# Designing a minibinder for a Rid family hydrolase

The target is a Rid family hydrolase from Rhodococcus hoagii, possibly one domain of the full protein.

Target sequence: MSVPVIPAGMEHVYLHWHIAPAVRAGNFVICSGVLGQHPDGTVPSDPAAQFVLAFENLERVLAAAGAVLAQVVELVTFHTDLEGDLGSFTTIKEQFIRQPYPAWTAVGVTRLGAGSIVPPRVEMKATAYLVDTPWPLSSTP

The binder is a 65-residue minibinder.

Starting sequence: SDLTTISVTEPFKNGDMTFNFYVDSDTGEIVGYSVVPSNPRPDLEEAREARRIARELYDELRRRR

A model of the two together, with the target as the first chain:
């Protein structure tokens, strides 16, 4: 059994777009992809600021599930300019991701997001592993 | 059907936490949740405590139909 995690202010993502921001499935928190964007959908023009915002947004989704970055066991990142951005992205990632390091796959893609004046450069999809008893459906069928 | 949000705010030693439970208005079933910490970057111990409290609130809300 799984249960949607819907951060405050993201109800429209679930109700309108039919996407769970995250799902708690047993001991895992499986997150939808997260962009480095502000709540109004705007994206910082400075790539470093965008990467920081992407990690901060991921932290907010994880916190809504009762999880933290230290519990992320797998990270998949999608980059519109992988070769050009990887050095700076990796430097910023080290500010947020500490030991034990998650499994990480980085992939170059043609485009992320839709229609913003400043297009997103990174999207991050995380899976966290929790060690406590699965919630909320563990008590009865 | 529509969702109803039930919010419960609990004091913590480092600030309040709010727990949202999303309820199907027709069935009364809890279909989702979120934790809203006052500290945007809770540590591992705070996250674990938040999950413990969320579970207790879930169980209590379910008992009340």
């Amino acid at each position: 059994m799984s249960v949607p995690v819907i951060p405050a202010g993201m109800e429209h993502v679930y109700l309108h777009w039919h996407i769970a921001p995250a799902v708690r499935a047993g001991n895992f928190v499986i997150c939808s992809g997260v962009l480095g964007q502000h709540p109004d959908g705007t994206v910082p023009s400075d790539p470093a600021a965008q990467f920081v915002l992407a990690f901060e947004n991921l932290e907010r989704v994880l916190a809504a599930a009762g999880a933290v970055l230290a519990q992320v066991v797998e990270l998949v990142t999608f980059h519109t300019d992988l070769e050009g951005d990887l050095g700076s992205f990796t430097t910023i990632k080290e500010q947020f991701i500490r030991q034990p390091y998650p499994a990480w796959t980085a992939v170059g893609v043609t485009r992320l997001g839709a229609g913003s004046i400043v297009p997103p450069r990174v999207e991050m999809k995380a899976t966290a592993y929790l060690v406590d008893t699965p919630w909320p459906l563990s008590s009865t069928p | 059907s529509d969702l109803t949000t039930i919010s419960v705010t609990e004091p913590f030693k480092n600030g309040d936490m709010t727990f949202n439970f999303y309820v199907d208005s027709d069935t009364g079933e809890i279909v989702g949740y979120s934790v809203v910490p006052s500290n945007p970057r809770p540590d591992l111990e705070e996250a674990r405590e938040a999950r413990r409290i969320a579970r207790e609130l879930y169980d209590e809300l379910r008992r009340r139909r």

The target's site includes an N-terminal strand and loop (Val3 to Ala8), a helix and its following loop (Glu56 to Val68), Arg24, and the tail from Leu130 onward. All structures and binding effects here are computed, and none is measured.

Each mutant is compared with the parent, the best design so far. Substitutions are always in the binder.

## p.Gly32Ala/p.Val36Glu

In the binder's third strand, Gly32 grazes the target's Val3 and Pro4, and Val36 grazes its Ala8. Predicted affinity is higher, and this mutant becomes the parent. Ala32 packs against target Pro4 and Ile6, Glu36 rests on Ala8, and binder Tyr22 gains a hydrogen bond to target Glu11. Closer packing probably helps, though neither substitution is tested alone.

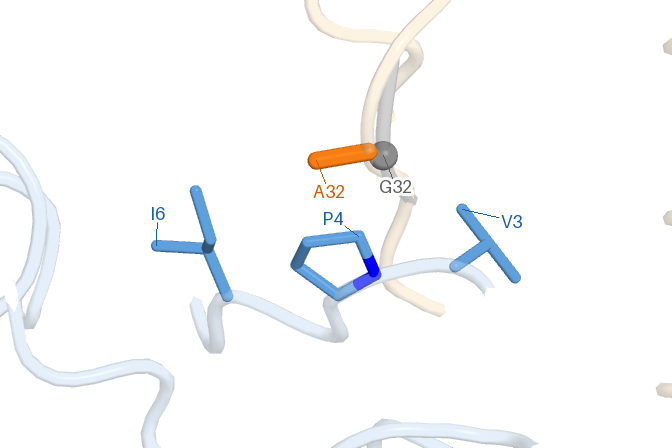
p.Gly32Ala beside target Val3, Pro4 and Ile6, with the old side chain gray, the new one orange and the target blue. In every panel, a dashed line is a polar contact in that particular model; the description keeps to bonds found in a majority of the models.

## p.Ala32Pro

Ala32 sits against the target's Pro4 and Ile6. The mutant ranks far worse, with no reliable bound arrangement. Proline lacks a backbone NH and may distort the strand just where it pairs with the target.

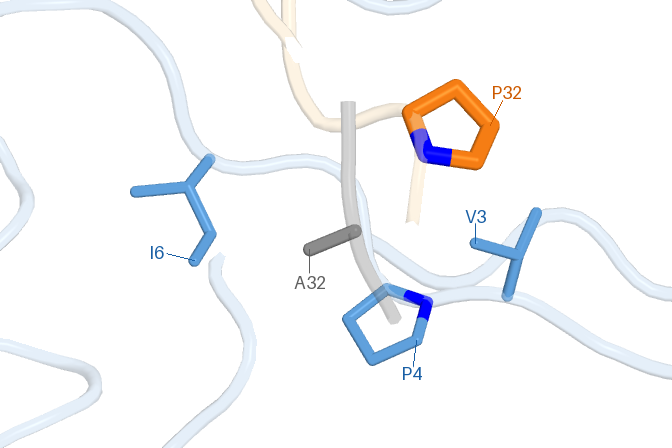
p.Ala32Pro laid onto the parent's pose, near target Val3, Pro4 and Ile6.

## p.Ala47Gly

Ala47, in the binder's helix, packs against target Ala67. The mutant is expected to be a stronger binder and is carried forward. Gly47 only brushes target Gly66, so the contacts do not explain the gain.

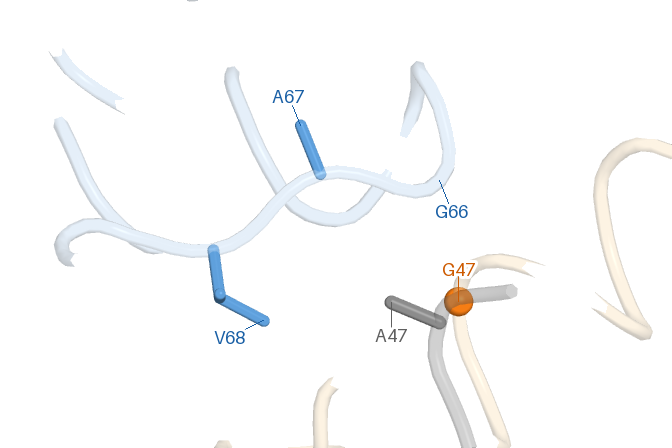
p.Ala47Gly near target Gly66, Ala67 and Val68.

## p.Tyr33Phe/p.Val35Ile/p.Leu44Ala/p.Gly47Ala

In the third strand, Tyr33 covers target Val3 and Val5 and forms backbone hydrogen bonds with Pro4 and Ile6, while Val35 packs and pairs with Ala64. In the helix, Leu44 meets target Val68 and Gln71, and Gly47 skims Gly66.

The combination ranks better and becomes the parent. Phe33 keeps the old contacts and also reaches target Ala65 and Trp135. Ile35 behaves like valine, while Ala44 and the restored Ala47 touch lightly. Phenylalanine plausibly suits this nonpolar patch, but the credit cannot be divided.

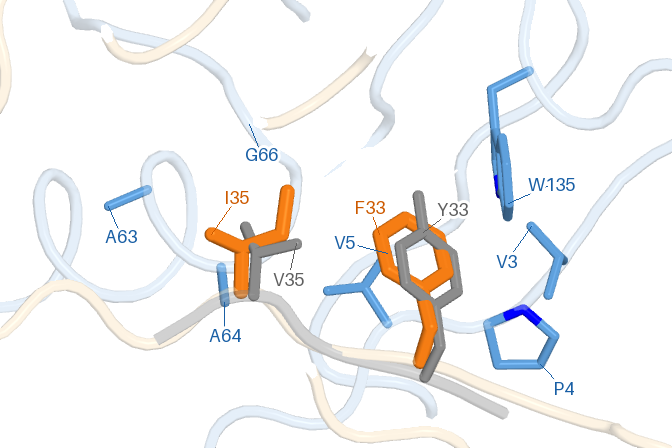
p.Tyr33Phe/p.Val35Ile with target Val3, Val5, Ala64 and Trp135.

## p.Pro42Ile/p.Arg51Lys

Loop residue Pro42 lightly touches target Ala63 and Val68. Helical Arg51 lies near target Arg24, forms a salt bridge with Asp132, hydrogen-bonds to the Gly66 backbone, and packs on Gly66, Leu130 and Thr133.

Predicted affinity is much lower. Ile42 packs more fully, but Lys51 has neither the salt bridge nor the hydrogen bond. Lysine may be unable to span partners that arginine's broad guanidinium group reaches, although losing the proline could also matter.

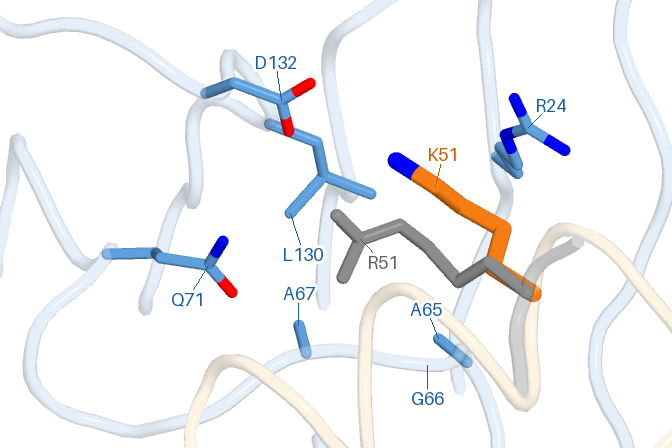
p.Arg51Lys near target Arg24, Gly66, Leu130 and Asp132.

## p.Asn20Pro/p.Phe33Val

Asn20, in the second strand, grazes target Ala8, and Phe33 covers Val3, Val5, Ala65 and Trp135. This pair ranks far worse. Pro20 makes no lasting contact. Val33 touches target Trp135 and Pro136 but loses the other packing and the backbone pairing, suggesting a displaced strand.

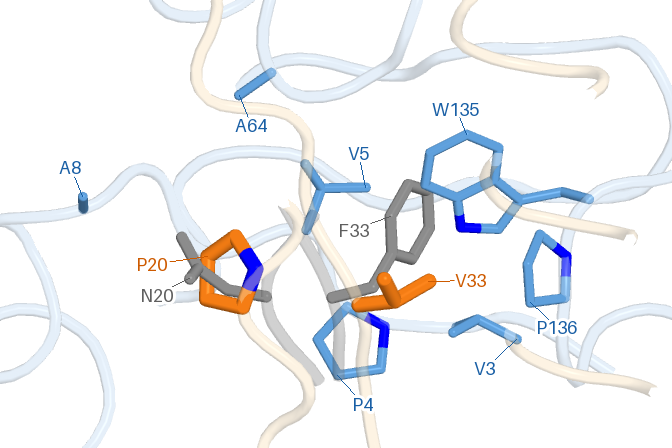
p.Asn20Pro/p.Phe33Val with target Val3, Val5, Ala8 and Trp135.

## p.Arg48Lys

Helical Arg48 forms a salt bridge with target Asp132. Predicted affinity is essentially unchanged, and the parent stays. Lys48 has no persistent contact, so this bridge seems dispensable, perhaps because binder Arg51 also engages Asp132.

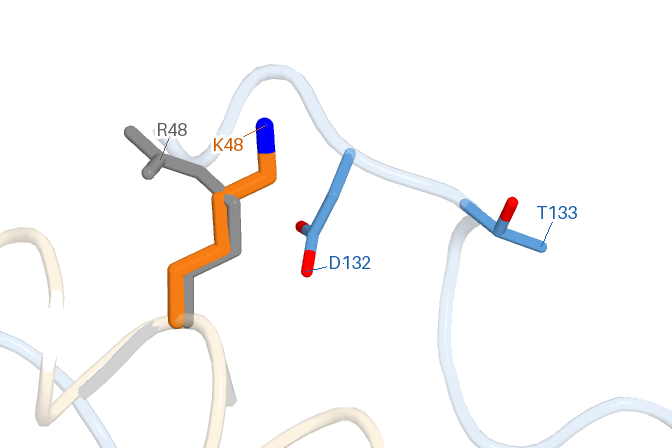
p.Arg48Lys beside target Asp132 and Thr133.

## p.Arg55Val

Further along the helix, Arg55 rests on target Trp135. The mutant ranks about level with the parent and is not kept. Val55 packs against Trp135 and Pro136, so this contact apparently needs no charge.

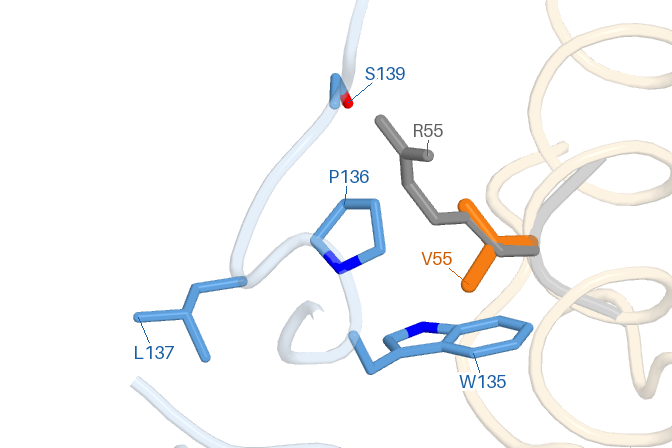
p.Arg55Val beside target Trp135 and Pro136.

## p.Phe33Trp/p.Glu36Arg/p.Pro37Asp/p.Ala54Val

Phe33 occupies its nonpolar patch, and Glu36 packs on target Pro7 and Ala8, hydrogen-bonding to the latter's backbone. Pro37 meets target Ala63, and helical Ala54 grazes Trp135.

A much weaker binder is expected. Trp33 retains the ring's contacts and adds target Arg24, and Val54 still only grazes Trp135. Arg36 loses the hydrogen bond and Asp37 loses its packing. Those losses could be responsible, but no single cause is isolated.

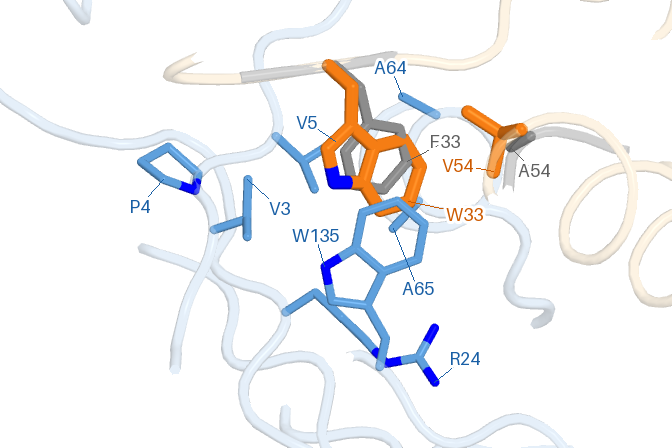
p.Phe33Trp/p.Ala54Val with target Val3, Val5, Arg24 and Trp135.

## p.Phe33Val

Here Phe33, which covers target Val3, Val5, Ala65 and Trp135, is changed alone. Predicted affinity is lower. Val33 keeps the backbone pairing and touches Trp135 and Pro136, but leaves Val3, Val5 and Ala65. The ring itself therefore appears to contribute, and the larger drop with p.Asn20Pro suggests an added cost from that proline.

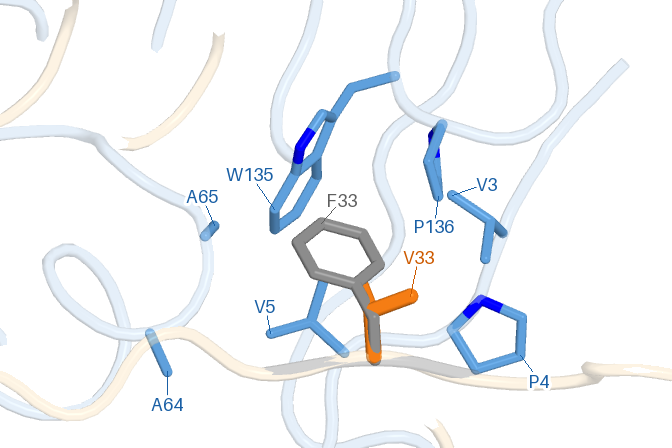
p.Phe33Val with target Val3, Val5, Ala65 and Trp135.

## p.Ala54Pro

Ala54 makes only glancing contact with target Trp135. The ranking is far worse. Pro54 has no steady partner, but so small a loss hardly explains the result. More likely, proline disrupts the binder's helix.

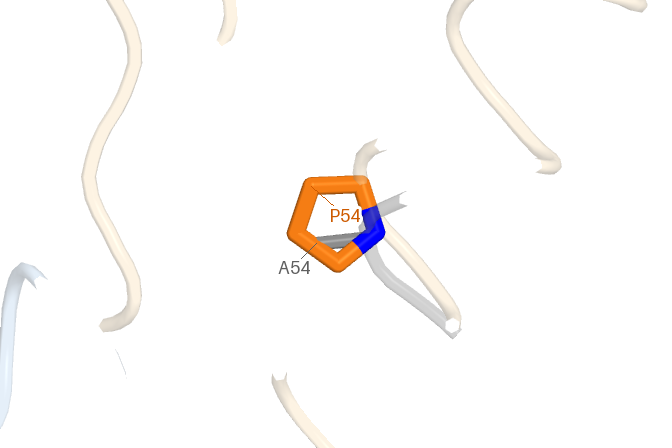
p.Ala54Pro, with no target residue close enough to be drawn.

## p.Phe33Ile/p.Ile35Glu/p.Arg51Lys/p.Arg62His

Phe33 and Ile35 pair with the target's backbone, Arg51 links its Gly66 and Asp132, and Arg62, late in the helix, brushes its Ser138 and Thr140. This mutant ranks far worse and has no dependable docked structure. Disturbing the strand and helix contacts together may be too much, though individual effects are unknown.

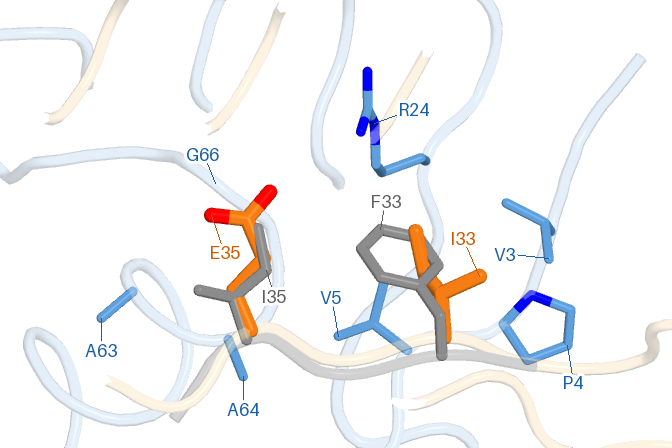
p.Phe33Ile/p.Ile35Glu near target Val3, Val5 and Ala64.

## p.Val31Trp/p.Pro37Met/p.Arg51Leu/p.Arg62Tyr

Strand residues Val31 and Pro37 respectively graze target Val3 and Pro4 and pack on Ala63. Arg51 bonds to target Gly66 and Asp132, and Arg62 skims the tail.

The mutant is expected to bind far more weakly. Trp31 reaches target Ile6 and Tyr14, but Met37 loosens on Ala63 and Tyr62 finds no steady partner. Leu51 packs on target Trp135 and cannot make arginine's polar bonds, one plausible cause among several.

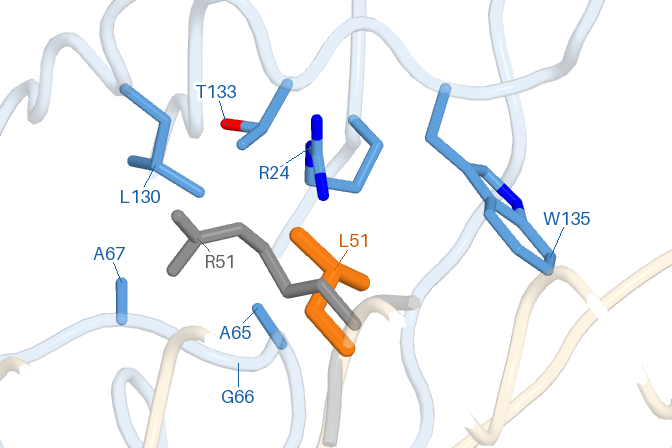
p.Arg51Leu near target Gly66, Leu130 and Trp135.

## p.Ile53Val

Helical Ile53 has no lasting contact with the target. The ranking is much the same, so the parent is retained. Val53 also stays clear, as fits a conservative change outside the interface.

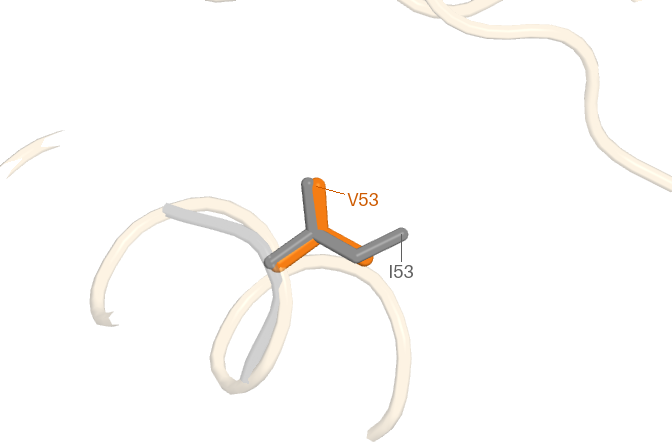
p.Ile53Val, with no target residue near enough to be shown.

## p.Ala32Glu

Ala32 nestles against target Pro4 and Ile6. Predicted affinity is far lower, and the complex cannot be modelled with confidence. A long, charged side chain probably fits poorly against this close, nonpolar surface.

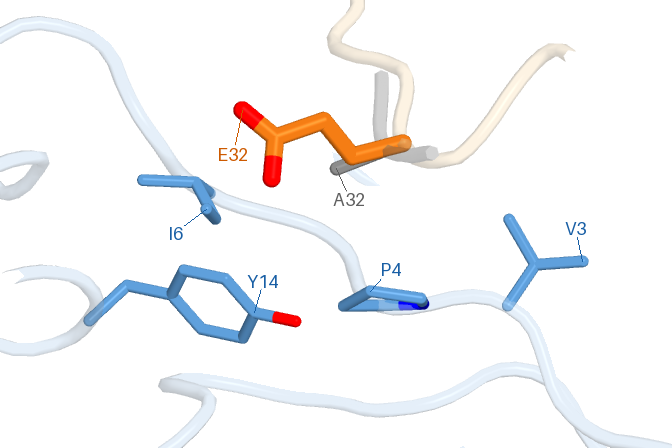
p.Ala32Glu near target Pro4, Ile6 and Tyr14.

## p.Ala54Arg

Ala54 lies at the edge of target Trp135. The mutant ranks better and becomes the parent. Arg54 sits near target Arg24, a like charge, so the contacts offer no explanation. Arginine does suit a helix, unlike proline.

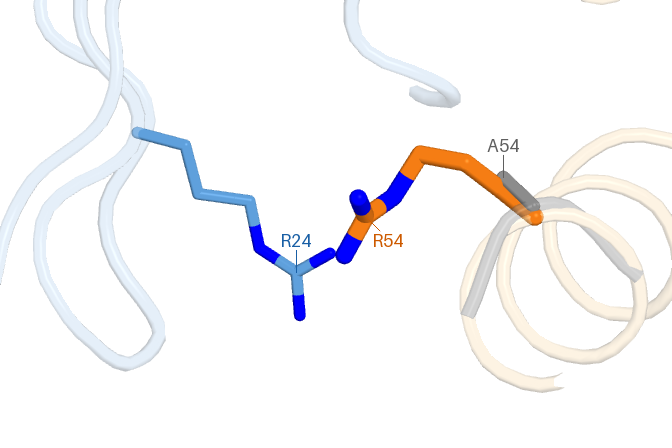
p.Ala54Arg near target Arg24.

## p.Leu3Gln/p.Phe33Asn/p.Arg41Leu/p.Arg55Pro

Leu3, in the first strand, packs on target Leu15, and Phe33 covers Val3, Val5 and Ala65. Loop residue Arg41 forms salt bridges with target Glu56 and Glu59, and Arg55 lies near Arg24.

A far weaker binder is predicted, and no trustworthy complex emerges. Two hydrophobic side chains become polar, a charge is removed and proline enters the helix, any of which could contribute.

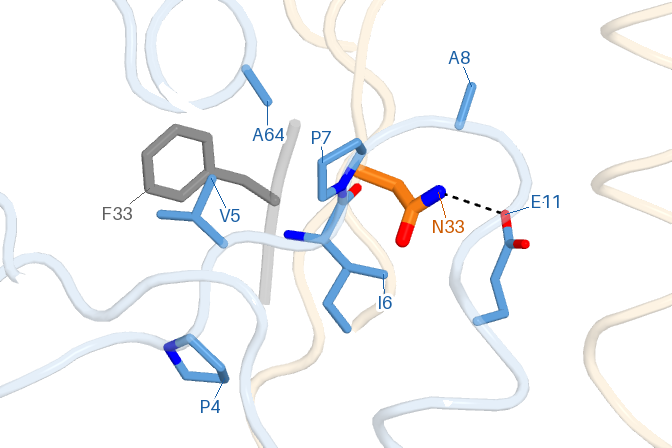
p.Phe33Asn near target Pro4, Val5 and Ile6.

## The resulting design

The best design carries p.Gly32Ala/p.Tyr33Phe/p.Val35Ile/p.Val36Glu/p.Leu44Ala/p.Ala54Arg. It ranks far better than the start, and its interface is predicted with confidence.

Final sequence: SDLTTISVTEPFKNGDMTFNFYVDSDTGEIVAFSIEPSNPRPDAEEAREARRIRRELYDELRRRR

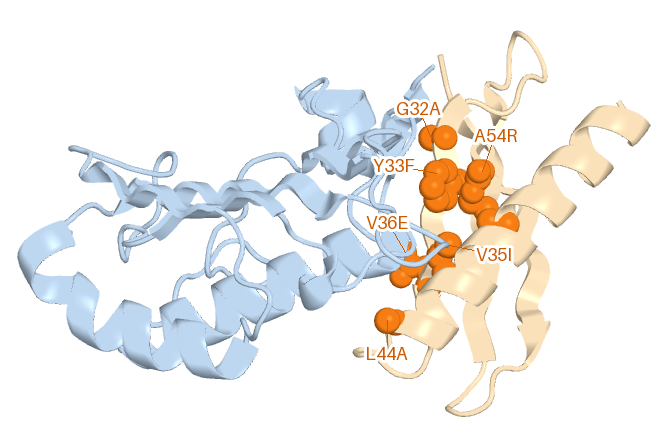
The final complex, with the target pale blue, the binder pale orange and side chains that differ from the start as orange spheres.

## What this target wants from a binder

The predictions favor a binder strand whose backbone pairs with target Pro4 and Ile6 through position 33, and with Ala64 through position 35. They favor small, nonpolar alanine at 32, an aromatic ring at 33 (phenylalanine in the best design), and valine or isoleucine at 35. Glu36 and Pro37 extend the contact to target Ala8 and Ala63.

Beyond the strand, the best design keeps Arg41 against target Glu56 and Glu59, and Arg51 against Gly66 and Asp132, although neither is changed alone. Arginine is favored at 54 for unclear reasons, while 48, 53 and 55 tolerate the single substitutions tried.

The predictions argue against proline or glutamate at 32, valine in place of the ring at 33, and proline at 54 in the helix. Replacing Arg51 also looks risky, since every mutant lacking it ranks far worse.